Side-chain substitutions in a nanobody against an HxlR-type protein

The surface covered by this nanobody has two parts: a group of helices, and a neighboring pair of strands with the loop that joins them. It belongs to an HTH hxlR-type domain-containing protein from Actinomycetes.

Target sequence: MKEPLAADMFAGCAHVTPPIRIGDKWTAKIIRCLEAGPRRFSELRVPLIGVTPKVLTETLRAMERDGLVTRTVHAEIPLRVEYELTALGRTLLEPMAACCAWTAAHLPDLLAARDLYEGAADQ

Starting nanobody: QVQLQESGGGLVQAGGSLRLSCAASGNTDSIIIMGWYRQAPGKERELVASILNTGTTYYADSVKGRFTISRDNAKNTVYLQMNSLKPEDTAVYYCAAQATEDPEYAYYDDALKIYWGQGTQVTVSS

Predicted complex (target, then binder):
């Protein structure tokens, strides 16, 4: 017999909203892009197919606000701006890798289930 | 659009001093960095000194301790104080600036326009 769920089972996880937006389309990819060290804005755009400069800028600003990256501006002309993971930002590499591994292993099953559901709902 | 106008060049004896000025006009609120390049005959332009809108400065090794860059934000003017001048400092000095159309989104380096002044001659005689 399974036990009833405790009313306080989430007391240790009191936050209603996650403190960061891990599910954002670009944040996880940016963290992975920065694993090997600092990158310029233009370098980040290479693997981030379809990101607009506005969206990338807004995402990087949010990550800087959350303490995940630091932005270094080198006083050169042309200006050189580099982004680098903080120690906090680097703690997200392992969770992101786990999410990627789950997706690689299970995405076909998830898509098959969606197809079945959508087919049944249309009927 | 940004326009840059240099002044203050001229002929000076070795060991002397000059002060270059660069006045910016037009959309000056969009400027994030200003600085000075120089080009001696037969050589490529080299960055001499620069100053960010935050006040952070850069100096080429060849001028550290002798040149000082500063700015007057009210006049949108950048100054290069050049002390202990050497014949090797002889060049055309160009004011340069980079600006963005959207200062709130000035996190990216590949959208920044570079504006150039016409240049001012500095000649240091031995």

Residues are numbered sequentially along each chain, not by an antibody scheme. Initially, the nanobody's framework and three binding loops (CDR1, CDR2 and CDR3) surround the target loop from Ala75 to Leu79, while CDR3 also extends across the helices. All structures and binding changes are computed, not measured, and reflect how a structure prediction model rates each interface. Each variant is compared with the parent sequence, meaning the best design so far.

1. Changing Tyr108 to Asp in CDR3 makes computed binding go up. The tyrosine lies against target Phe41 and Pro53, whereas aspartate touches only Phe41, and binder Asp109 gains a hydrogen bond to the backbone of target Val81. A small, charged residue may let this stretch settle more comfortably. Asp108 is carried forward.

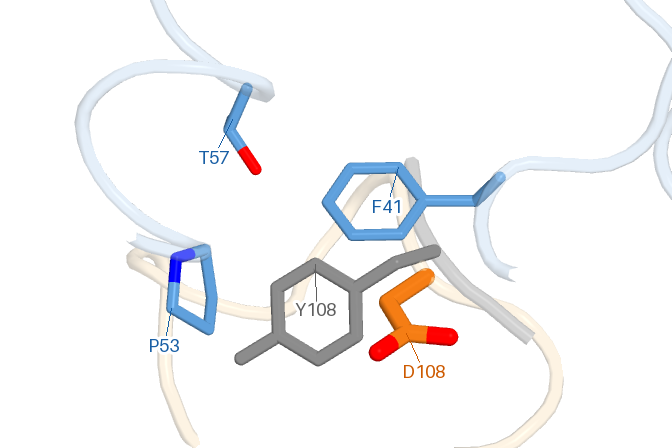
Tyr108 to Asp, with the old side chain in gray, the new one in orange, and target Phe41, Pro53 and Thr57 in blue. Here and below, any dashes link polar atoms that lie close in one sampled model; a bond that most other predictions lack is treated as absent in the text.

2. Asp110 to Thr, also in CDR3, leaves computed binding about the same. Threonine gives up a salt bridge to target Arg40 and a hydrogen bond to Ser42, which suggests that these bonds add little overall. The parent sequence is retained.

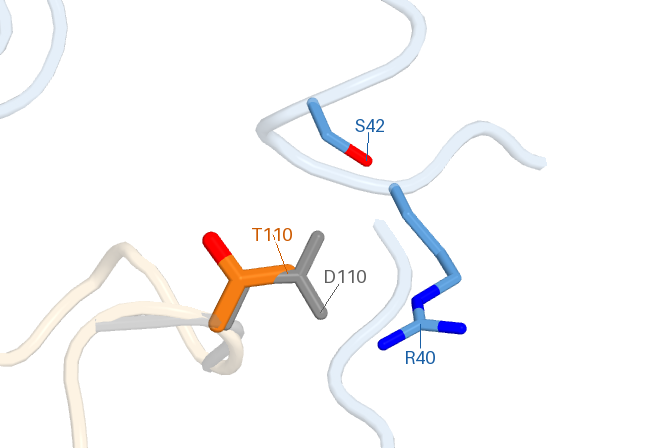
Asp110 to Thr, beside target Arg40 and Ser42.

3. A variant combining Gln98 to Tyr and Tyr107 to Arg in CDR3 underperforms in silico. Gln98 hydrogen-bonds to the backbone of target Leu79, but its replacement only rests against Ile77. Binder Tyr107 sits among target Phe41, Thr57, Leu60, Arg61, Arg71 and Tyr83 and hydrogen-bonds to Glu64, whereas arginine keeps only Phe41. The nanobody also shifts position. Either substitution could be responsible, and neither is kept.

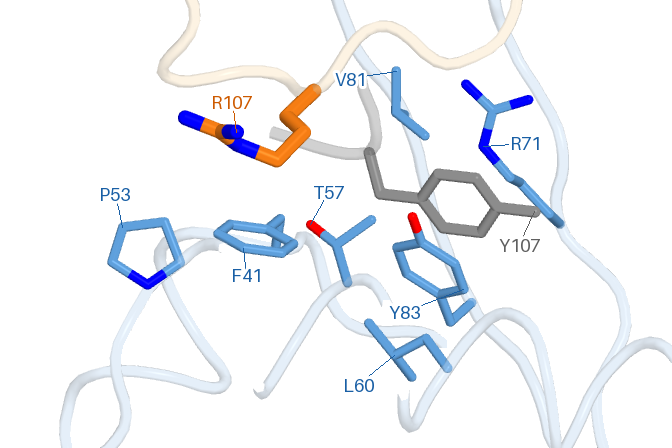
Tyr107 to Arg, with target residues including Phe41, Thr57, Leu60 and Tyr83.

4. With Asp109 to Glu and Leu112 to Tyr in CDR3, computed binding goes up sharply. The longer glutamate preserves the salt bridge to target Arg40 and the hydrogen bond to the Val81 backbone, while tyrosine takes over leucine's contact with target Leu79. Elsewhere, binder Glu104 gains a salt bridge to target Lys54, and binder Asp110 loses its bonds. Greater reach or a broader ring may improve the fit, but their effects cannot be separated. Both enter the parent sequence.

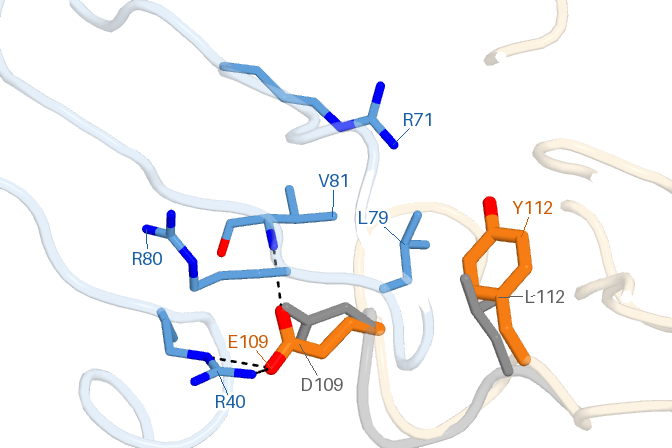
Asp109 to Glu and Leu112 to Tyr, near target Arg40, Arg71, Leu79, Arg80 and Val81.

5. Glu104 to Asn in CDR3 is computed to be roughly neutral. Asparagine still touches target Lys54 and keeps a backbone hydrogen bond to Thr57, but it cannot form the salt bridge, which therefore appears dispensable. Glu104 stays.

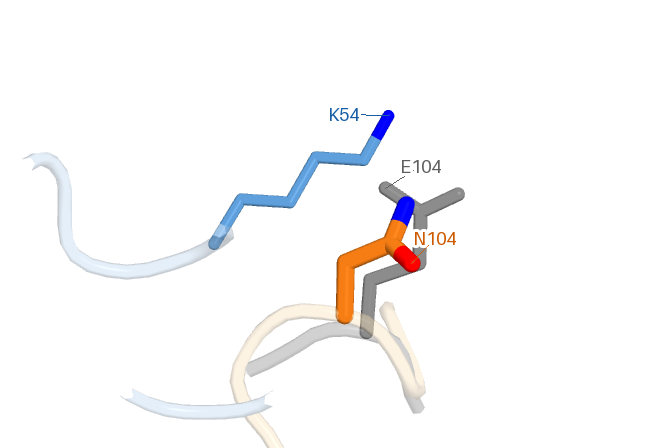
Glu104 to Asn, beside target Lys54.

6. In CDR2, Tyr58 to Arg makes little difference in silico. Arginine maintains contact with target Ala75 and adds a salt bridge to Glu76. The cost of drawing both charges away from water may offset their attraction. The substitution is not adopted.

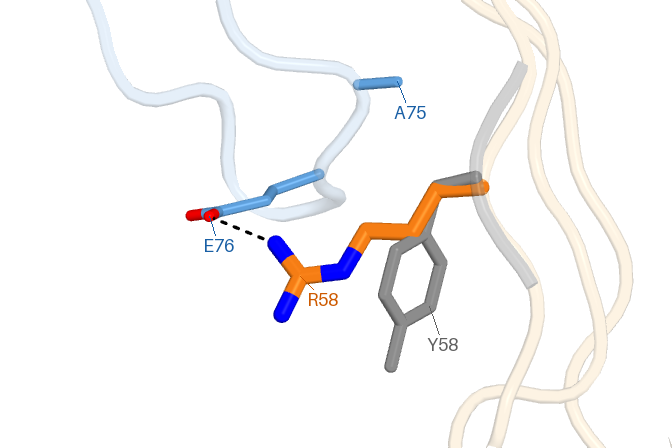
Tyr58 to Arg, with target Ala75 and Glu76.

7. Gly35 to Ile in CDR1, together with Tyr107 to Phe, yields a variant expected to be a much weaker binder. Phenylalanine preserves most ring contacts but lacks the hydroxyl that bonds to target Glu64. Isoleucine presses against target Ile77, which glycine scarcely reaches, and framework Tyr37 loses its hydrogen bond to that residue's backbone. Crowding, the missing hydroxyl or both could explain the drop, and the pair is discarded.

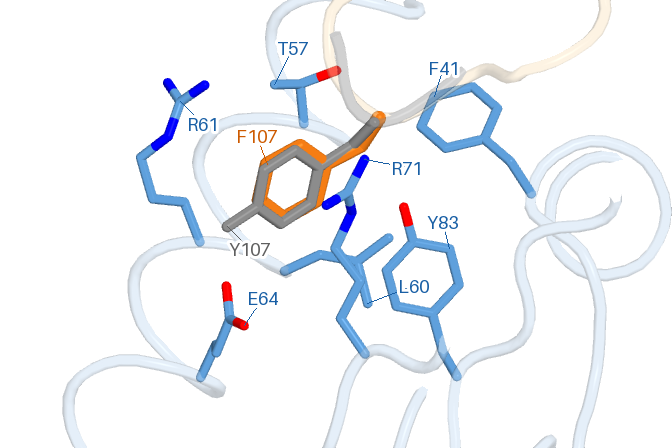
Tyr107 to Phe, among target residues including Phe41, Glu64 and Tyr83.

8. Pairing Tyr58 to Gln with Tyr107 to Gln is computed to be strongly unfavorable. Gln58 still meets target Ala75. Gln107 touches target Phe41 and hydrogen-bonds to Tyr83, but loses the ring's other partners. Because position 58 tolerates arginine, the missing ring at 107 is the likelier cause, though it is not tested alone. The parent sequence stands.

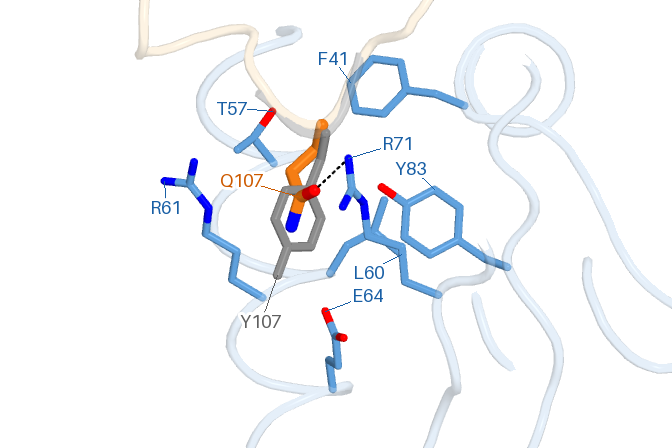
Tyr107 to Gln, with target residues including Phe41, Leu60, Glu64 and Tyr83.

9. Computed binding holds steady on changing Thr56 to Ile in CDR2. Both side chains only graze target Ala75, so the added hydrophobic surface probably has little to cover. Thr56 remains.

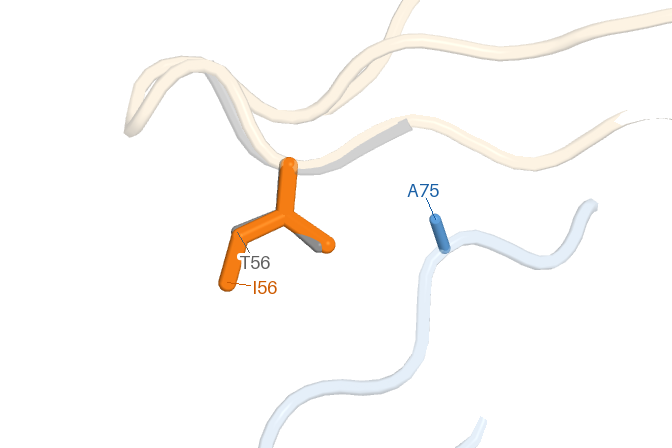
Thr56 to Ile, near target Ala75.

10. The nanobody carrying Thr57 to Ile in CDR2 and Asp108 to Asn is less likely to bind, by the model. Binder position 57 stays at the fringe of target Ala75, and asparagine touches target Phe41 as aspartate does. Binder Leu52 and Gln98 lose contact with target His74 and Ile77, respectively. Removing the negative charge may matter, but the contacts do not settle the cause. Neither substitution is kept.

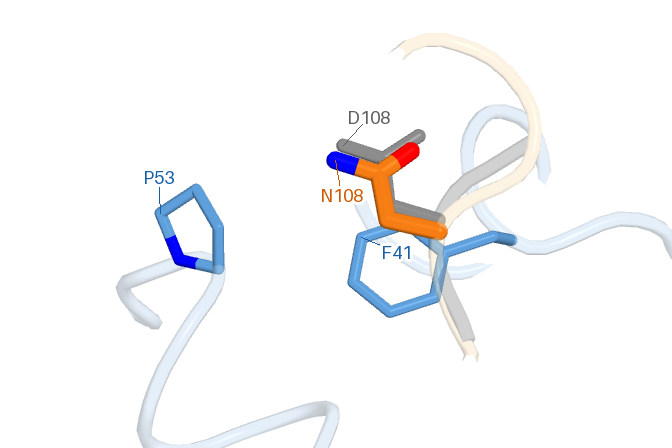
Asp108 to Asn, beside target Phe41 and Pro53.

11. Asp108 to Leu sends computed binding far down. Leucine reaches target Pro53 as well as Phe41, like the original tyrosine, while binder Glu109 no longer rests against target Val81. Both bulkier, more hydrophobic residues fare worse than aspartate, suggesting that small size or charge matters more here than added contact. Asp108 is retained.

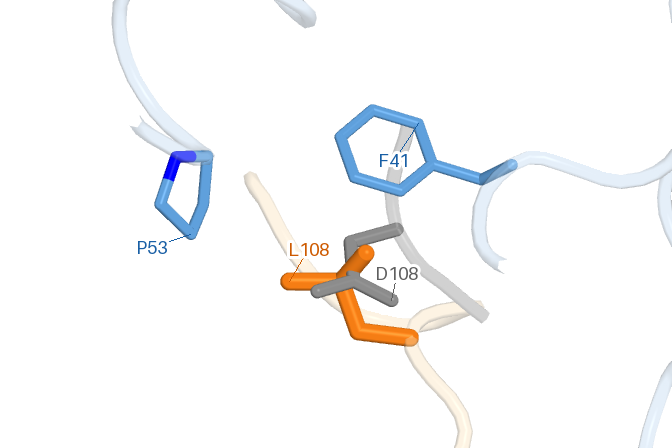
Asp108 to Leu, beside target Phe41 and Pro53.

12. Ile32 to Asn in CDR1 performs on a par with the parent sequence in silico. Either residue touches target Leu79, and contacts elsewhere are both gained and lost. This position does not seem to require a hydrophobic side chain, but Ile32 stays.

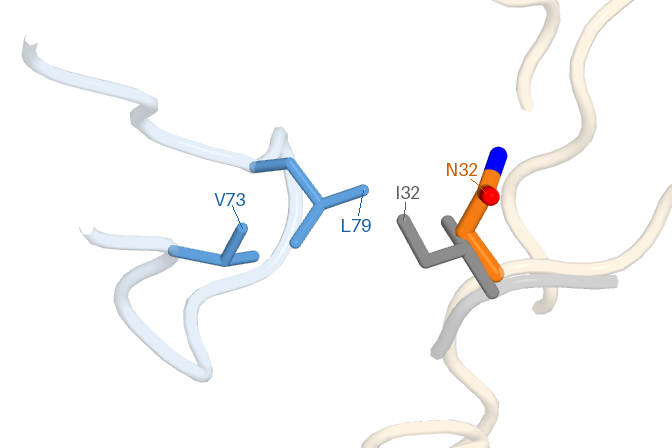
Ile32 to Asn, with target Val73 and Leu79.

13. Combining Ala96 to Ser and Tyr107 to Thr in CDR3 makes the nanobody far less likely to bind, by the model. Serine largely loses alanine's contact with target Ile77, threonine retains only target Phe41, and the nanobody moves on the surface. Threonine is probably too short to fill the tyrosine's pocket, although serine may share the blame. Both are dropped.

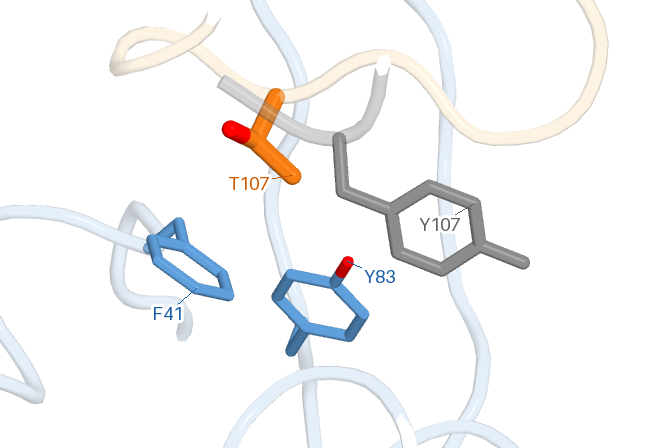
Tyr107 to Thr, with the old binder laid onto the new pose, near target Phe41 and Tyr83.

14. Tyr105 to Gln in CDR3 leaves computed binding essentially unchanged. Glutamine meets target Pro53 just as tyrosine does in the parent sequence, so the aromatic ring appears to offer nothing special. The variant is set aside.

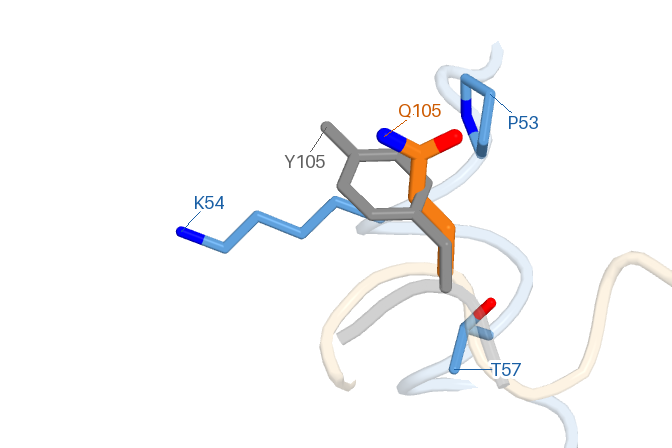
Tyr105 to Gln, with target Pro53, Lys54 and Thr57.

15. Tyr105 to Leu outperforms the parent sequence in silico. Leucine keeps the contact with target Pro53 and adds Lys54. Its branched side chain plausibly fits against both the proline ring and the hydrocarbon part of the lysine. Leu105 is carried forward.

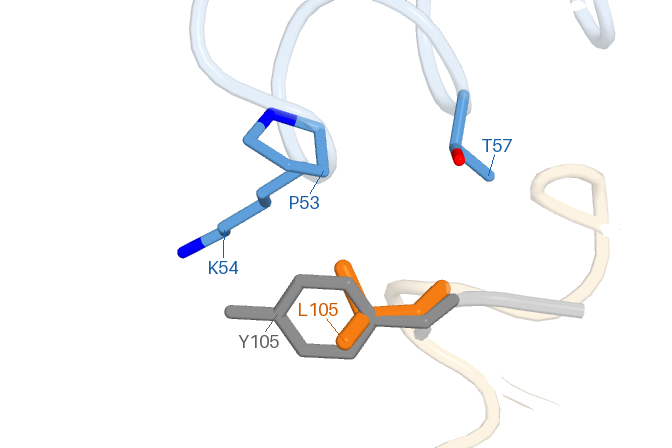
Tyr105 to Leu, with target Pro53, Lys54 and Thr57.

16. Pro103 to Ile with Leu105 to Phe, both in CDR3, is computed to be unfavorable. Position 103 keeps its backbone hydrogen bond to target Arg61, while phenylalanine touches target Pro53 but loses Lys54. That loss, or greater loop flexibility without proline, may account for the decline. Neither substitution is adopted.

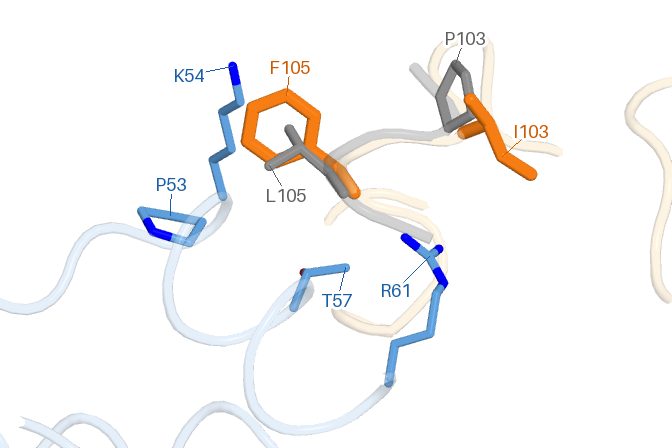
Leu105 to Phe and Pro103 to Ile, near target Pro53, Lys54, Thr57 and Arg61.

The best design overall is variant 15, which carries Tyr105 to Leu, Tyr108 to Asp, Asp109 to Glu and Leu112 to Tyr. It is expected to be a much stronger binder than the starting nanobody, and its interface is predicted with confidence.

Final nanobody: QVQLQESGGGLVQAGGSLRLSCAASGNTDSIIIMGWYRQAPGKERELVASILNTGTTYYADSVKGRFTISRDNAKNTVYLQMNSLKPEDTAVYYCAAQATEDPELAYDEDAYKIYWGQGTQVTVSS

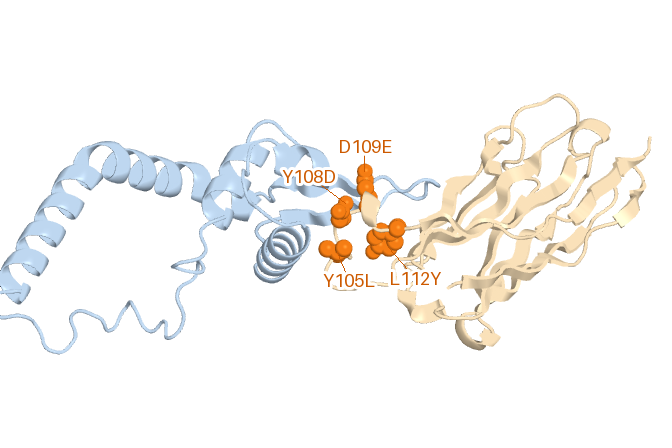
The final complex, with the target in pale blue, the binder in pale orange, and side chains that differ from the start as orange spheres.

On the helical side of this target, the predictions favor a tyrosine at binder position 107, with its ring among target Phe41, Leu60 and Tyr83 and its hydroxyl bonded to Glu64. Around it, they prefer an aliphatic leucine at 105 and a small, acidic aspartate at 108. Binder Glu109 and Tyr112 are favored as a pair, the acid engaging target Arg40 and Val81 and the ring covering Leu79.

The target loop is held by hydrogen bonds to its backbone from binder Tyr37, Ser50 and Gln98, and by nonpolar binder residues such as Ile33, Leu52, Ala96 and Ile114. The predictions argue against bulky hydrophobic residues at 108. They also discourage replacing Tyr107 or altering Gly35, Ala96 and Gln98 beside the target loop, although that evidence comes only from paired substitutions. Binder positions 32, 56, 58, 104 and 110 tolerate the single changes tried, and adding or removing a salt bridge at the last three makes little predicted difference.